# Fitting a minibinder to an L,D-transpeptidase domain

The starting design is a 78-residue minibinder that rests its helices against its target's strands and drapes its tail across neighbouring loops. The target is an L,D-TPase catalytic domain-containing protein from Bacillota.

Starting design: QNPQERFQYLQQKYNLKNLSKKEAKKYFKEFEKALKKKGIDYEDFTYEDFSKLTEEEQALAVGGFKYYGKENKPKAAQ

Target: MTLWIDVAVNKKQLTLYDASVVIKRYPIAVGKDLTPTPTGNYMIVNKEENPGGPYGDMWLGLSKPHYGIHGTSDPSSIGKEASLGCIRMQNKDVVELSSYVPLGTNVYIHK

Folding the sequences together gives this model.
């Protein structure tokens, strides 16, 4: 099992892979034009259940300082360039994603 | 060895899974110091940088990530 996460910023889509096999696809919010979600190769380095506030039900911290994959208090923002750079998911989706992926899971972010 | 396996290995070998916040801060400070010696600001740290670290430096990073992520949640997340 070789789990990794693909984030397609322009598509507003997060895909969980096992090697070359798609396991799940999720709609996401990404950063606004002036506060873009940073492209690059990262990994999940910490998790926090129920972080509170704008982060919704789950926080998955990235190896890029100050960036994460997290839930939301604003579900209508999903599918849009609505964040200040983090990757937003519906709360049910990020909780599910967190159950699949251990710390160290690769996250590839691209346009 | 994939990053997930590397993380689990380091956490087990160096007993990093249940660090207190104070302990994680010590690992983070040593990690930041190690990066500075390599000319890397931790704000610019990448996954590729992690793979190039020595095992001991990777352990500092893994131990420090608890402090790093929790204390540095982004204002940009909003």
């Amino acid at each position: 099992m070789t789990l990794w996460i693909d984030v397609a910023v322009n598509k507003k889509q997060l895909t969980l892979y096992d090697a070359s096999v798609v396991i799940k696809r999720y709609p996401i919010a990404v950063g606004k034009d002036l506060t873009p979600t940073p492209t690059g190769n990262y990994m999940i380095v910490n998790k926090e259940e129920n972080p509170g506030g704008p982060y919704g039900d789950m926080w998955l911290g990235l190896s890029k300082p100050h960036y994460g994959i997290h839930g939301t208090s604003d579900p209508s923002s999903i599918g849009k360039e609505a964040s200040l750079g983090c990757i937003r998911m519906q709360n049910k989706d990020v909780v599910e994603l967190s159950s699949y992926v251990p710390l160290g899971t690769n996250v590839y972010i691209h346009k | 060895q994939n990053p997930q396996e590397r993380f689990q290995y380091l956490q087990q070998k160096y007993n990093l899974k249940n660090l207190s916040k104070k302990e994680a801060k010590k690992y983070f400070k040593e990690f930041e110091k190690a990066l500075k010696k390599k000319g890397i600001d931790y704000e610019d740290f990448t996954y590729e940088d992690f793979s190039k670290l020595t095992e001991e430096e990777q352990a500092l990073a893994v131990g420090g990530f608890k402090y790093y992520g929790k204390e540095n949640k982004p204002k940009a997340a909003q």

Every structure and binding change here is computed, not measured in a laboratory.

Binder F7, Y47, F50 and F65 gather around target M43, part of a hydrophobic patch that includes V45. Replacements are always in the binder, and each design is built on and compared with the baseline, the best design so far.

## Design 1

Q: Take Q to M at position 4, F to Y at 7 and Q to L at 78. Binder Q4 hydrogen-bonds to target L3 and T105, F7 covers the hydrophobic patch, and Q78 meets target P54 and R88. Would I regret ordering this?

A: Probably; predicted binding worsens. No reliable pose emerges, but methionine cannot reproduce glutamine's hydrogen bonds, which may contribute.

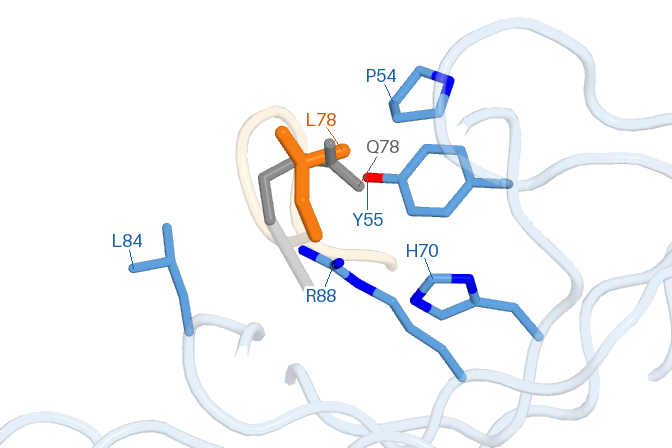
Q to L at position 78 near target P54 and R88, with the old side chain gray, the new one orange and target residues blue. In every panel, a dashed line is a polar contact in that particular model; some don't hold up in repeat predictions, and the text doesn't count them.

## Design 2

Q: Take F to Q at position 45, F to M at 50 and P to H at 74. The originals respectively graze target S63 and P65, touch M43, and contact Y55, W59, H66 and C86. What is the verdict?

A: Unfavourable; predicted binding falls. The binder's placement is uncertain, so contacts cannot explain why.

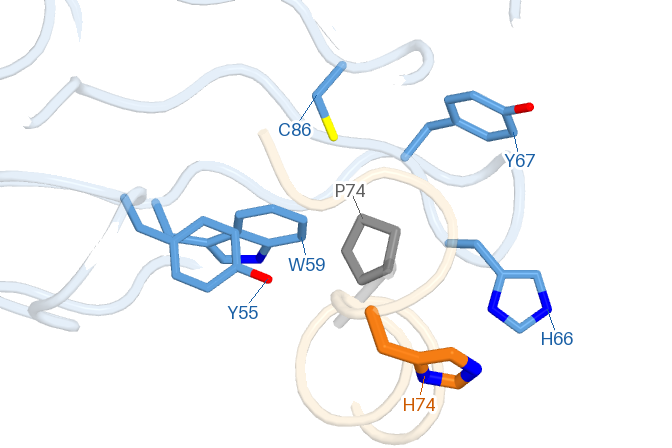
P to H at position 74, among target Y55, W59 and H66.

## Design 3

Q: Take F to L at positions 7 and 65, where both rings lie against target M43 and V45. Would this be preferred over the baseline?

A: No, the baseline is predicted to bind better. There is no dependable pose, though leucines may cover the patch less fully.

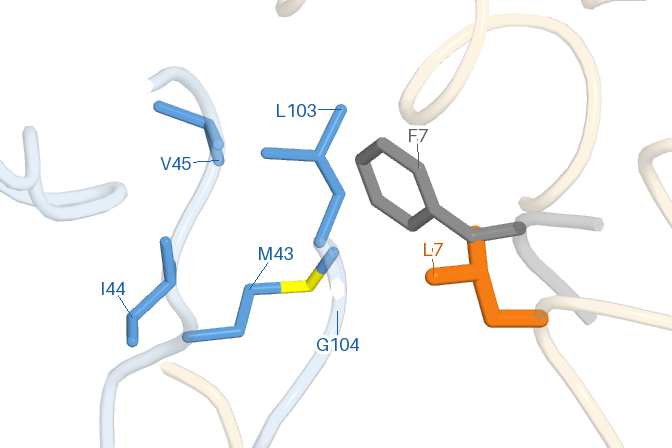
F to L at position 7, beside target M43, V45 and L103.

## Design 4

Q: Take Q to N at position 4 and F to Y at 45. Binder Q4 bonds to target L3 and T105, while F45 brushes target S63 and P65. True or false: binding falls below the baseline's?

A: True, in the prediction. The pose is unresolved; asparagine may be too short for glutamine's bonds.

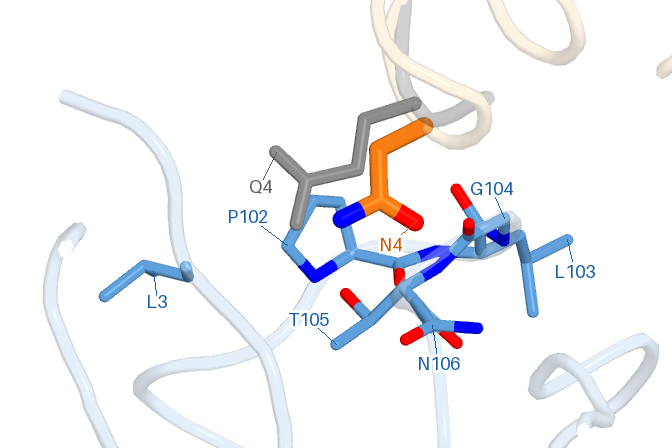
Q to N at position 4, overlaid on the earlier pose near target L3 and T105.

## Design 5

Q: Take E to D at position 43 and F to W at 65. Binder E43 hydrogen-bonds to target H66; F65 touches target M43 and V45, its backbone bonding to N46. Would I regret this order?

A: No, predicted binding improves greatly, and this becomes the baseline. Binder W65 keeps those contacts, while D43 only grazes target K64. Hydrogen bonds appear elsewhere to target S63, N46 and K47. The larger ring may fill the patch better, but neither replacement is tested alone.

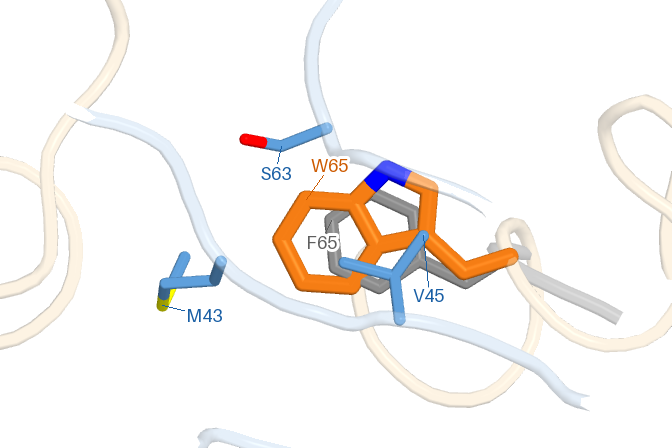
F to W at position 65, beside target M43, V45 and S63.

## Design 6

Q: Take Y to R at position 47 and A to K at 77, which touch target M43 and Y55 respectively. What verdict would you give?

A: Unfavourable; modelled binding drops. Arginine contacts target N41, M43 and N106, while lysine only skims target L84 and R88. Binder A76 leaves target Y67, so a looser tail may be responsible.

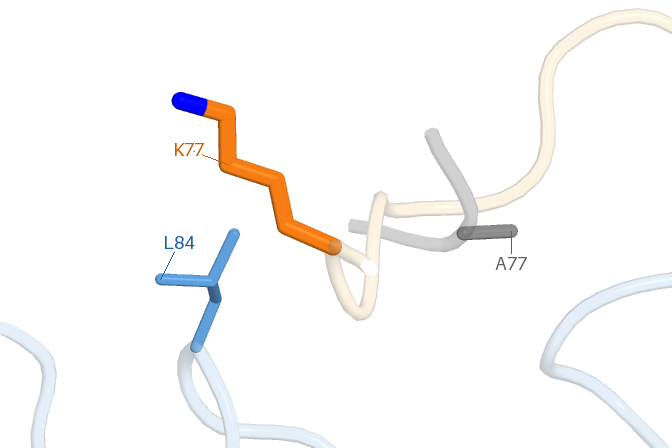
A to K at position 77 near target L84, with the old binder overlaid on the new pose.

## Design 7

Q: Take Q to Y at position 4, Y to F at 68 and A to N at 76, which rest on target P102, P65 and Y67 respectively. Is this preferable to the baseline?

A: No, expected binding is weaker. The first two positions keep their contacts, while asparagine moves to target L84. Binder K70 loses its hydrogen bond to target K47, a possible cost.

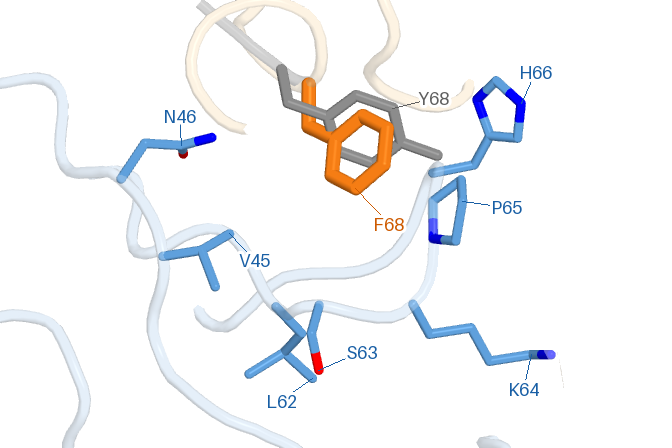
Y to F at position 68, near target N46 and P65.

## Design 8

Q: Take Q to I at position 4 and F to V at 45, currently touching target P102 and M43 respectively. True or false: this binds less well than the baseline?

A: True, as modelled. Isoleucine adds contact with target G104 and T105, but valine leaves target M43. That gap, with lost hydrogen bonds to target S63, N46 and K47, may outweigh the gains.

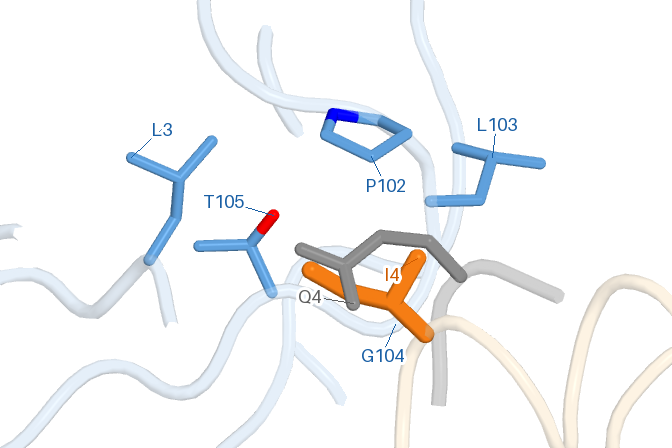
Q to I at position 4, beside target P102, G104 and T105.

## Design 9

Q: Take Y to M at position 42 and F to V at 50. Binder Y42 bonds to target S63 and leans on P65; binder F50 grazes target M43. Would I be sorry to order it?

A: Probably; predicted binding is far worse. Methionine keeps only target P65, valine still grazes M43, and contacts with target N46, K47 and Y67 are lost elsewhere. Removing two aromatic rings may deprive the interface of support.

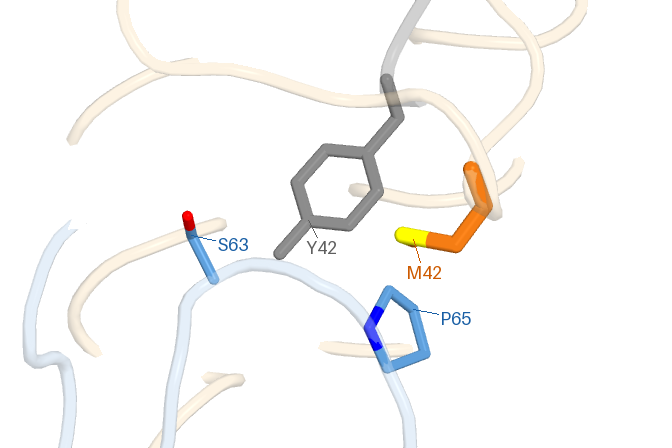
Y to M at position 42, beside target S63 and P65.

## Design 10

Q: Take Q to Y at position 4, which touches target P102, and G to L at 69, which has no steady partner. How would you judge it?

A: Unfavourably; computed binding declines. Tyrosine keeps target P102 and leucine reaches target W59, G61 and L62, but the bond to target K47 disappears. The loop may need glycine's flexibility.

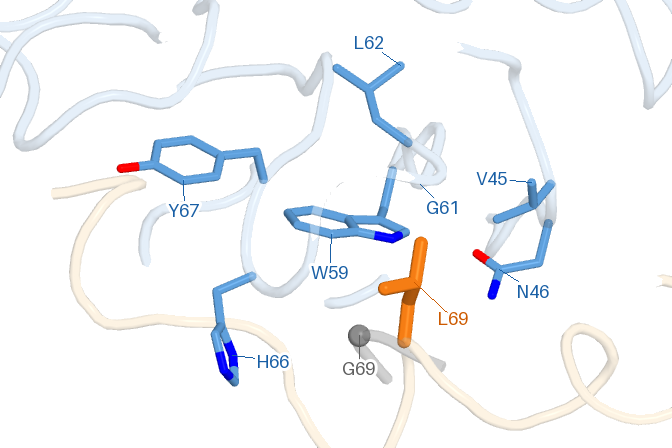
G to L at position 69, near target W59, G61 and L62.

## Design 11

Q: Take Y to V at position 68, G to I at 69 and A to V at 77. Binder Y68 contacts target N46 and P65, the glycine has no steady partner, and binder A77 touches target Y55. Would you choose this over the baseline?

A: No, predicted binding is poorer. Isoleucine meets target N46, K47 and E48, but both valines make only glancing contact. Losing the ring against target P65 plausibly hurts.

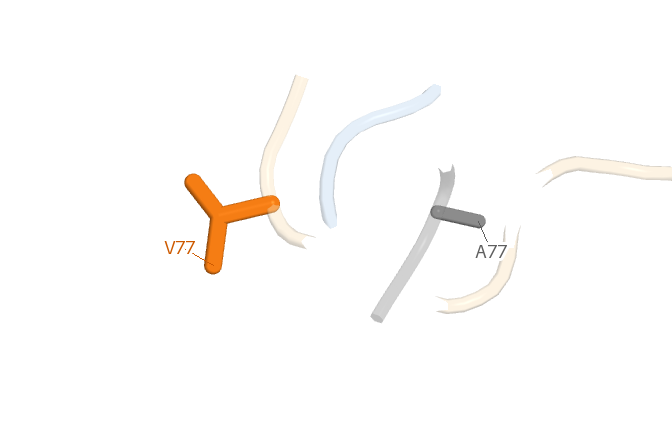
A to V at position 77, with the old binder overlaid on the new pose and no target residue close enough to draw.

## Design 12

Q: Take Y to F at position 42, Y to R at 47 and A to K at 77. The first contacts target S63 and P65, the second target M43, the third target Y55. True or false: this no longer binds as well as the baseline?

A: False; it is predicted to bind far better and becomes the baseline. Binder F42 keeps target P65, while R47 and K77 form backbone-to-backbone hydrogen bonds with target N41 and L84. Binder D44 gains a hydrogen bond to target Y42 and a salt bridge with target K64.

Only position 42 differs from design 6, so removing its hydroxyl makes the difference in this combination, perhaps by letting the loop resettle.

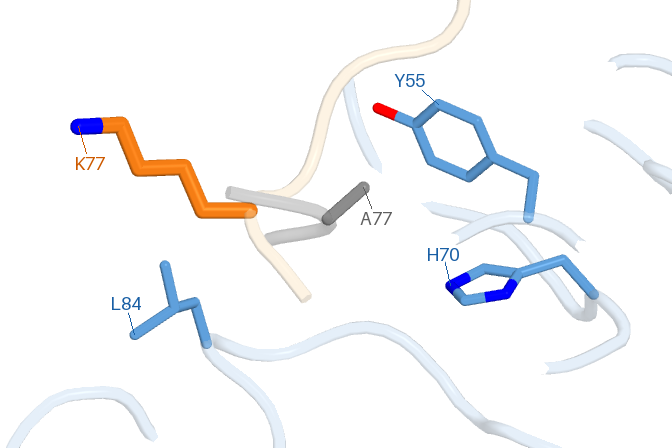
A to K at position 77, near target Y55, H70 and L84.

## Design 13

Q: Take P to E at position 3, D to N at 44 and G to A at 69. The proline touches target G104, the aspartate holds target Y42 and K64, and the glycine lacks a steady contact. Is this an order I would regret?

A: Probably; predicted binding falls sharply. Glutamate adds target M43 and alanine adds target N46. Neutral asparagine hydrogen-bonds to both old partners but forfeits the salt bridge, a likely cost.

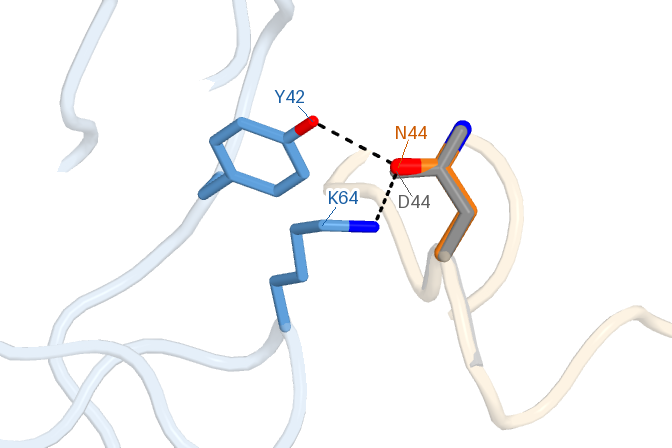
D to N at position 44, beside target Y42 and K64.

## Design 14

Q: Take D to N at position 44, which holds target Y42 and K64, and Q to F at 78, which meets target P54 and R88. What is your verdict?

A: Strongly unfavourable for predicted binding. Asparagine keeps just a hydrogen bond to target K64, and phenylalanine trades target R88 for Y55 and L84. Losing the salt bridge and binder F45's hold on target S63 may contribute.

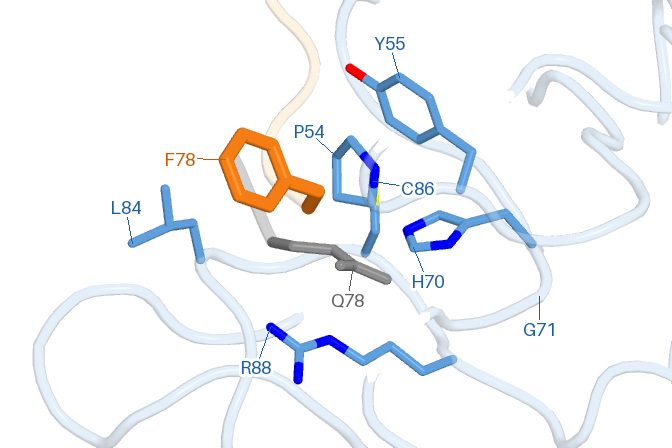
Q to F at position 78, among target P54, Y55, L84 and R88.

## Design 15

Q: Take P to E at position 3, K to I at 75 and Q to F at 78, which lie against target G104, H66 and P54 respectively. Would this be preferred?

A: No, the baseline is expected to bind far better. Glutamate adds target M43 and N106, isoleucine keeps H66, and phenylalanine again swaps target R88 for Y55 and L84. These contacts do not readily explain so large a loss.

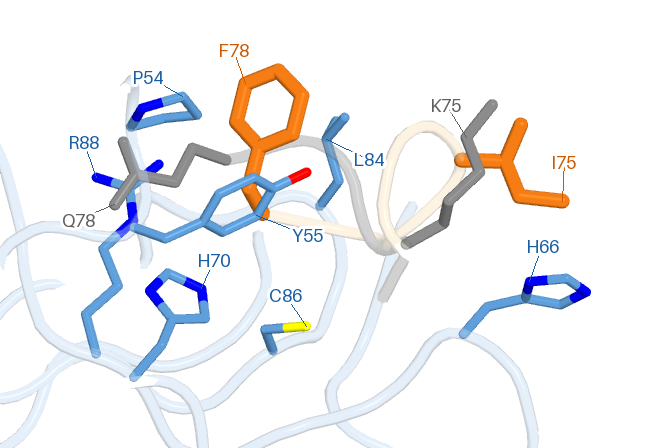
Q to F at position 78 and K to I at 75, near target P54, Y55 and H66.

## Design 16

Q: Take Q to N at position 4, F to L at 45 and K to Y at 75. The glutamine bonds to target L3 and T105, the phenylalanine holds target S63, and the lysine touches target H66. True or false: binding weakens?

A: True, and the predicted loss is large. No trustworthy pose results, though shortening position 4 may again contribute.

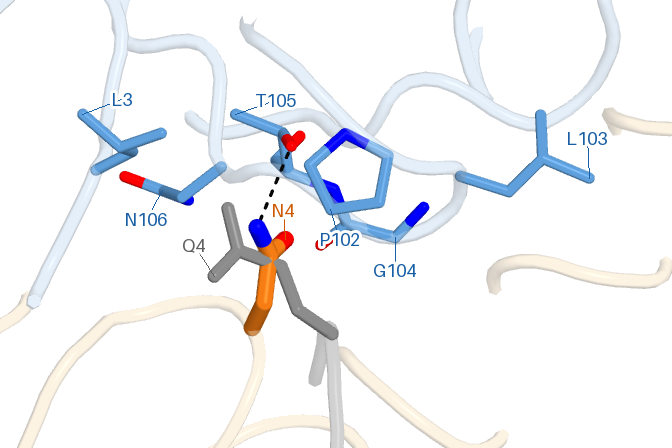
Q to N at position 4, near target L3, P102 and T105.

## Design 17

Q: Take D to N at position 44, partner of target Y42 and K64, and V to L at 62, which has no steady target contact. Would I regret choosing it?

A: Probably; modelled binding is much weaker. Leucine stays uninvolved, asparagine shifts to target N41, and binder Q4 loses its hydrogen bonds. Binder D43 takes over the salt bridge, apparently without compensating for the rearrangement.

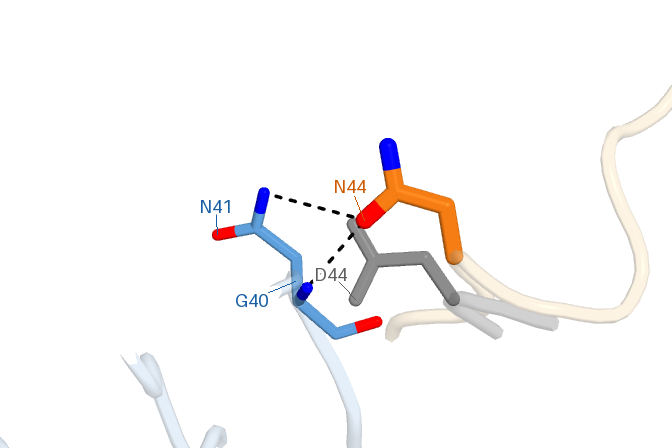
D to N at position 44 near target G40 and N41, with the old binder overlaid on the new pose.

## Design 18

Q: Take G to A at position 69, which has no steady partner, and Q to F at 78, which meets target P54 and R88. What verdict does this earn?

A: Unfavourable; predicted binding drops steeply. Alanine touches target N46, and phenylalanine exchanges target R88 for Y55 and L84. Binder D44 loses target Y42, suggesting that the disturbance spreads.

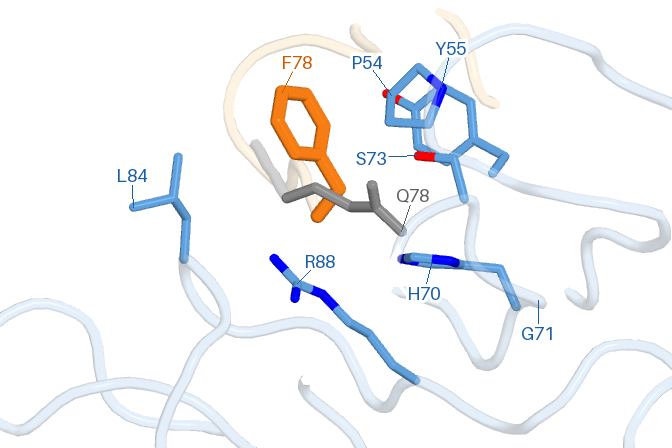
Q to F at position 78, near target P54, Y55 and L84.

## What this target wants

The best overall is design 12: QNPQERFQYLQQKYNLKNLSKKEAKKYFKEFEKALKKKGIDFDDFTREDFSKLTEEEQALAVGGWKYYGKENKPKAKQ

It carries E to D at position 43 and F to W at 65, plus Y to F at 42, Y to R at 47 and A to K at 77. Its interface is confidently modelled, and it is predicted to bind far better than the start.

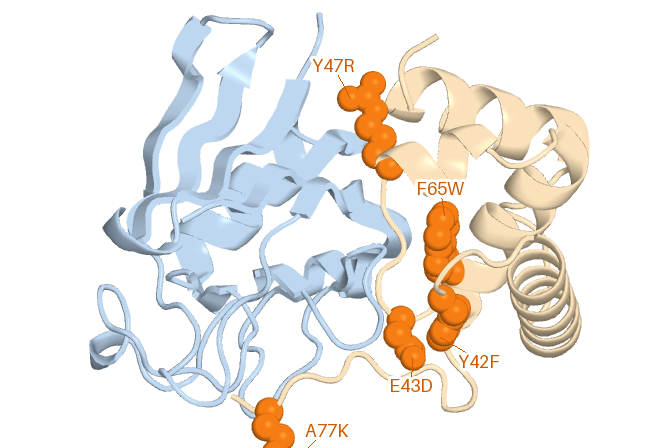
The final complex, with the target pale blue, the binder pale orange and side chains that differ from the start as orange spheres.

Because replacements come in groups, single-position preferences are inferences. The predictions favour aromatic rings at binder positions 7, 50 and 65 over target M43 and V45, with binder F42 and Y68 against target P65. Around them, they favour glutamine at 4 to reach target L3 and T105, and a negative charge at 44 to pair with target K64. Binder R47 and K77 supply backbone hydrogen bonds, but the pair is favoured only alongside F42.

The predictions discourage shrinking the aromatic residues, neutralising position 44, enlarging the glycine at 69 or making position 78 hydrophobic, even where such replacements add contacts.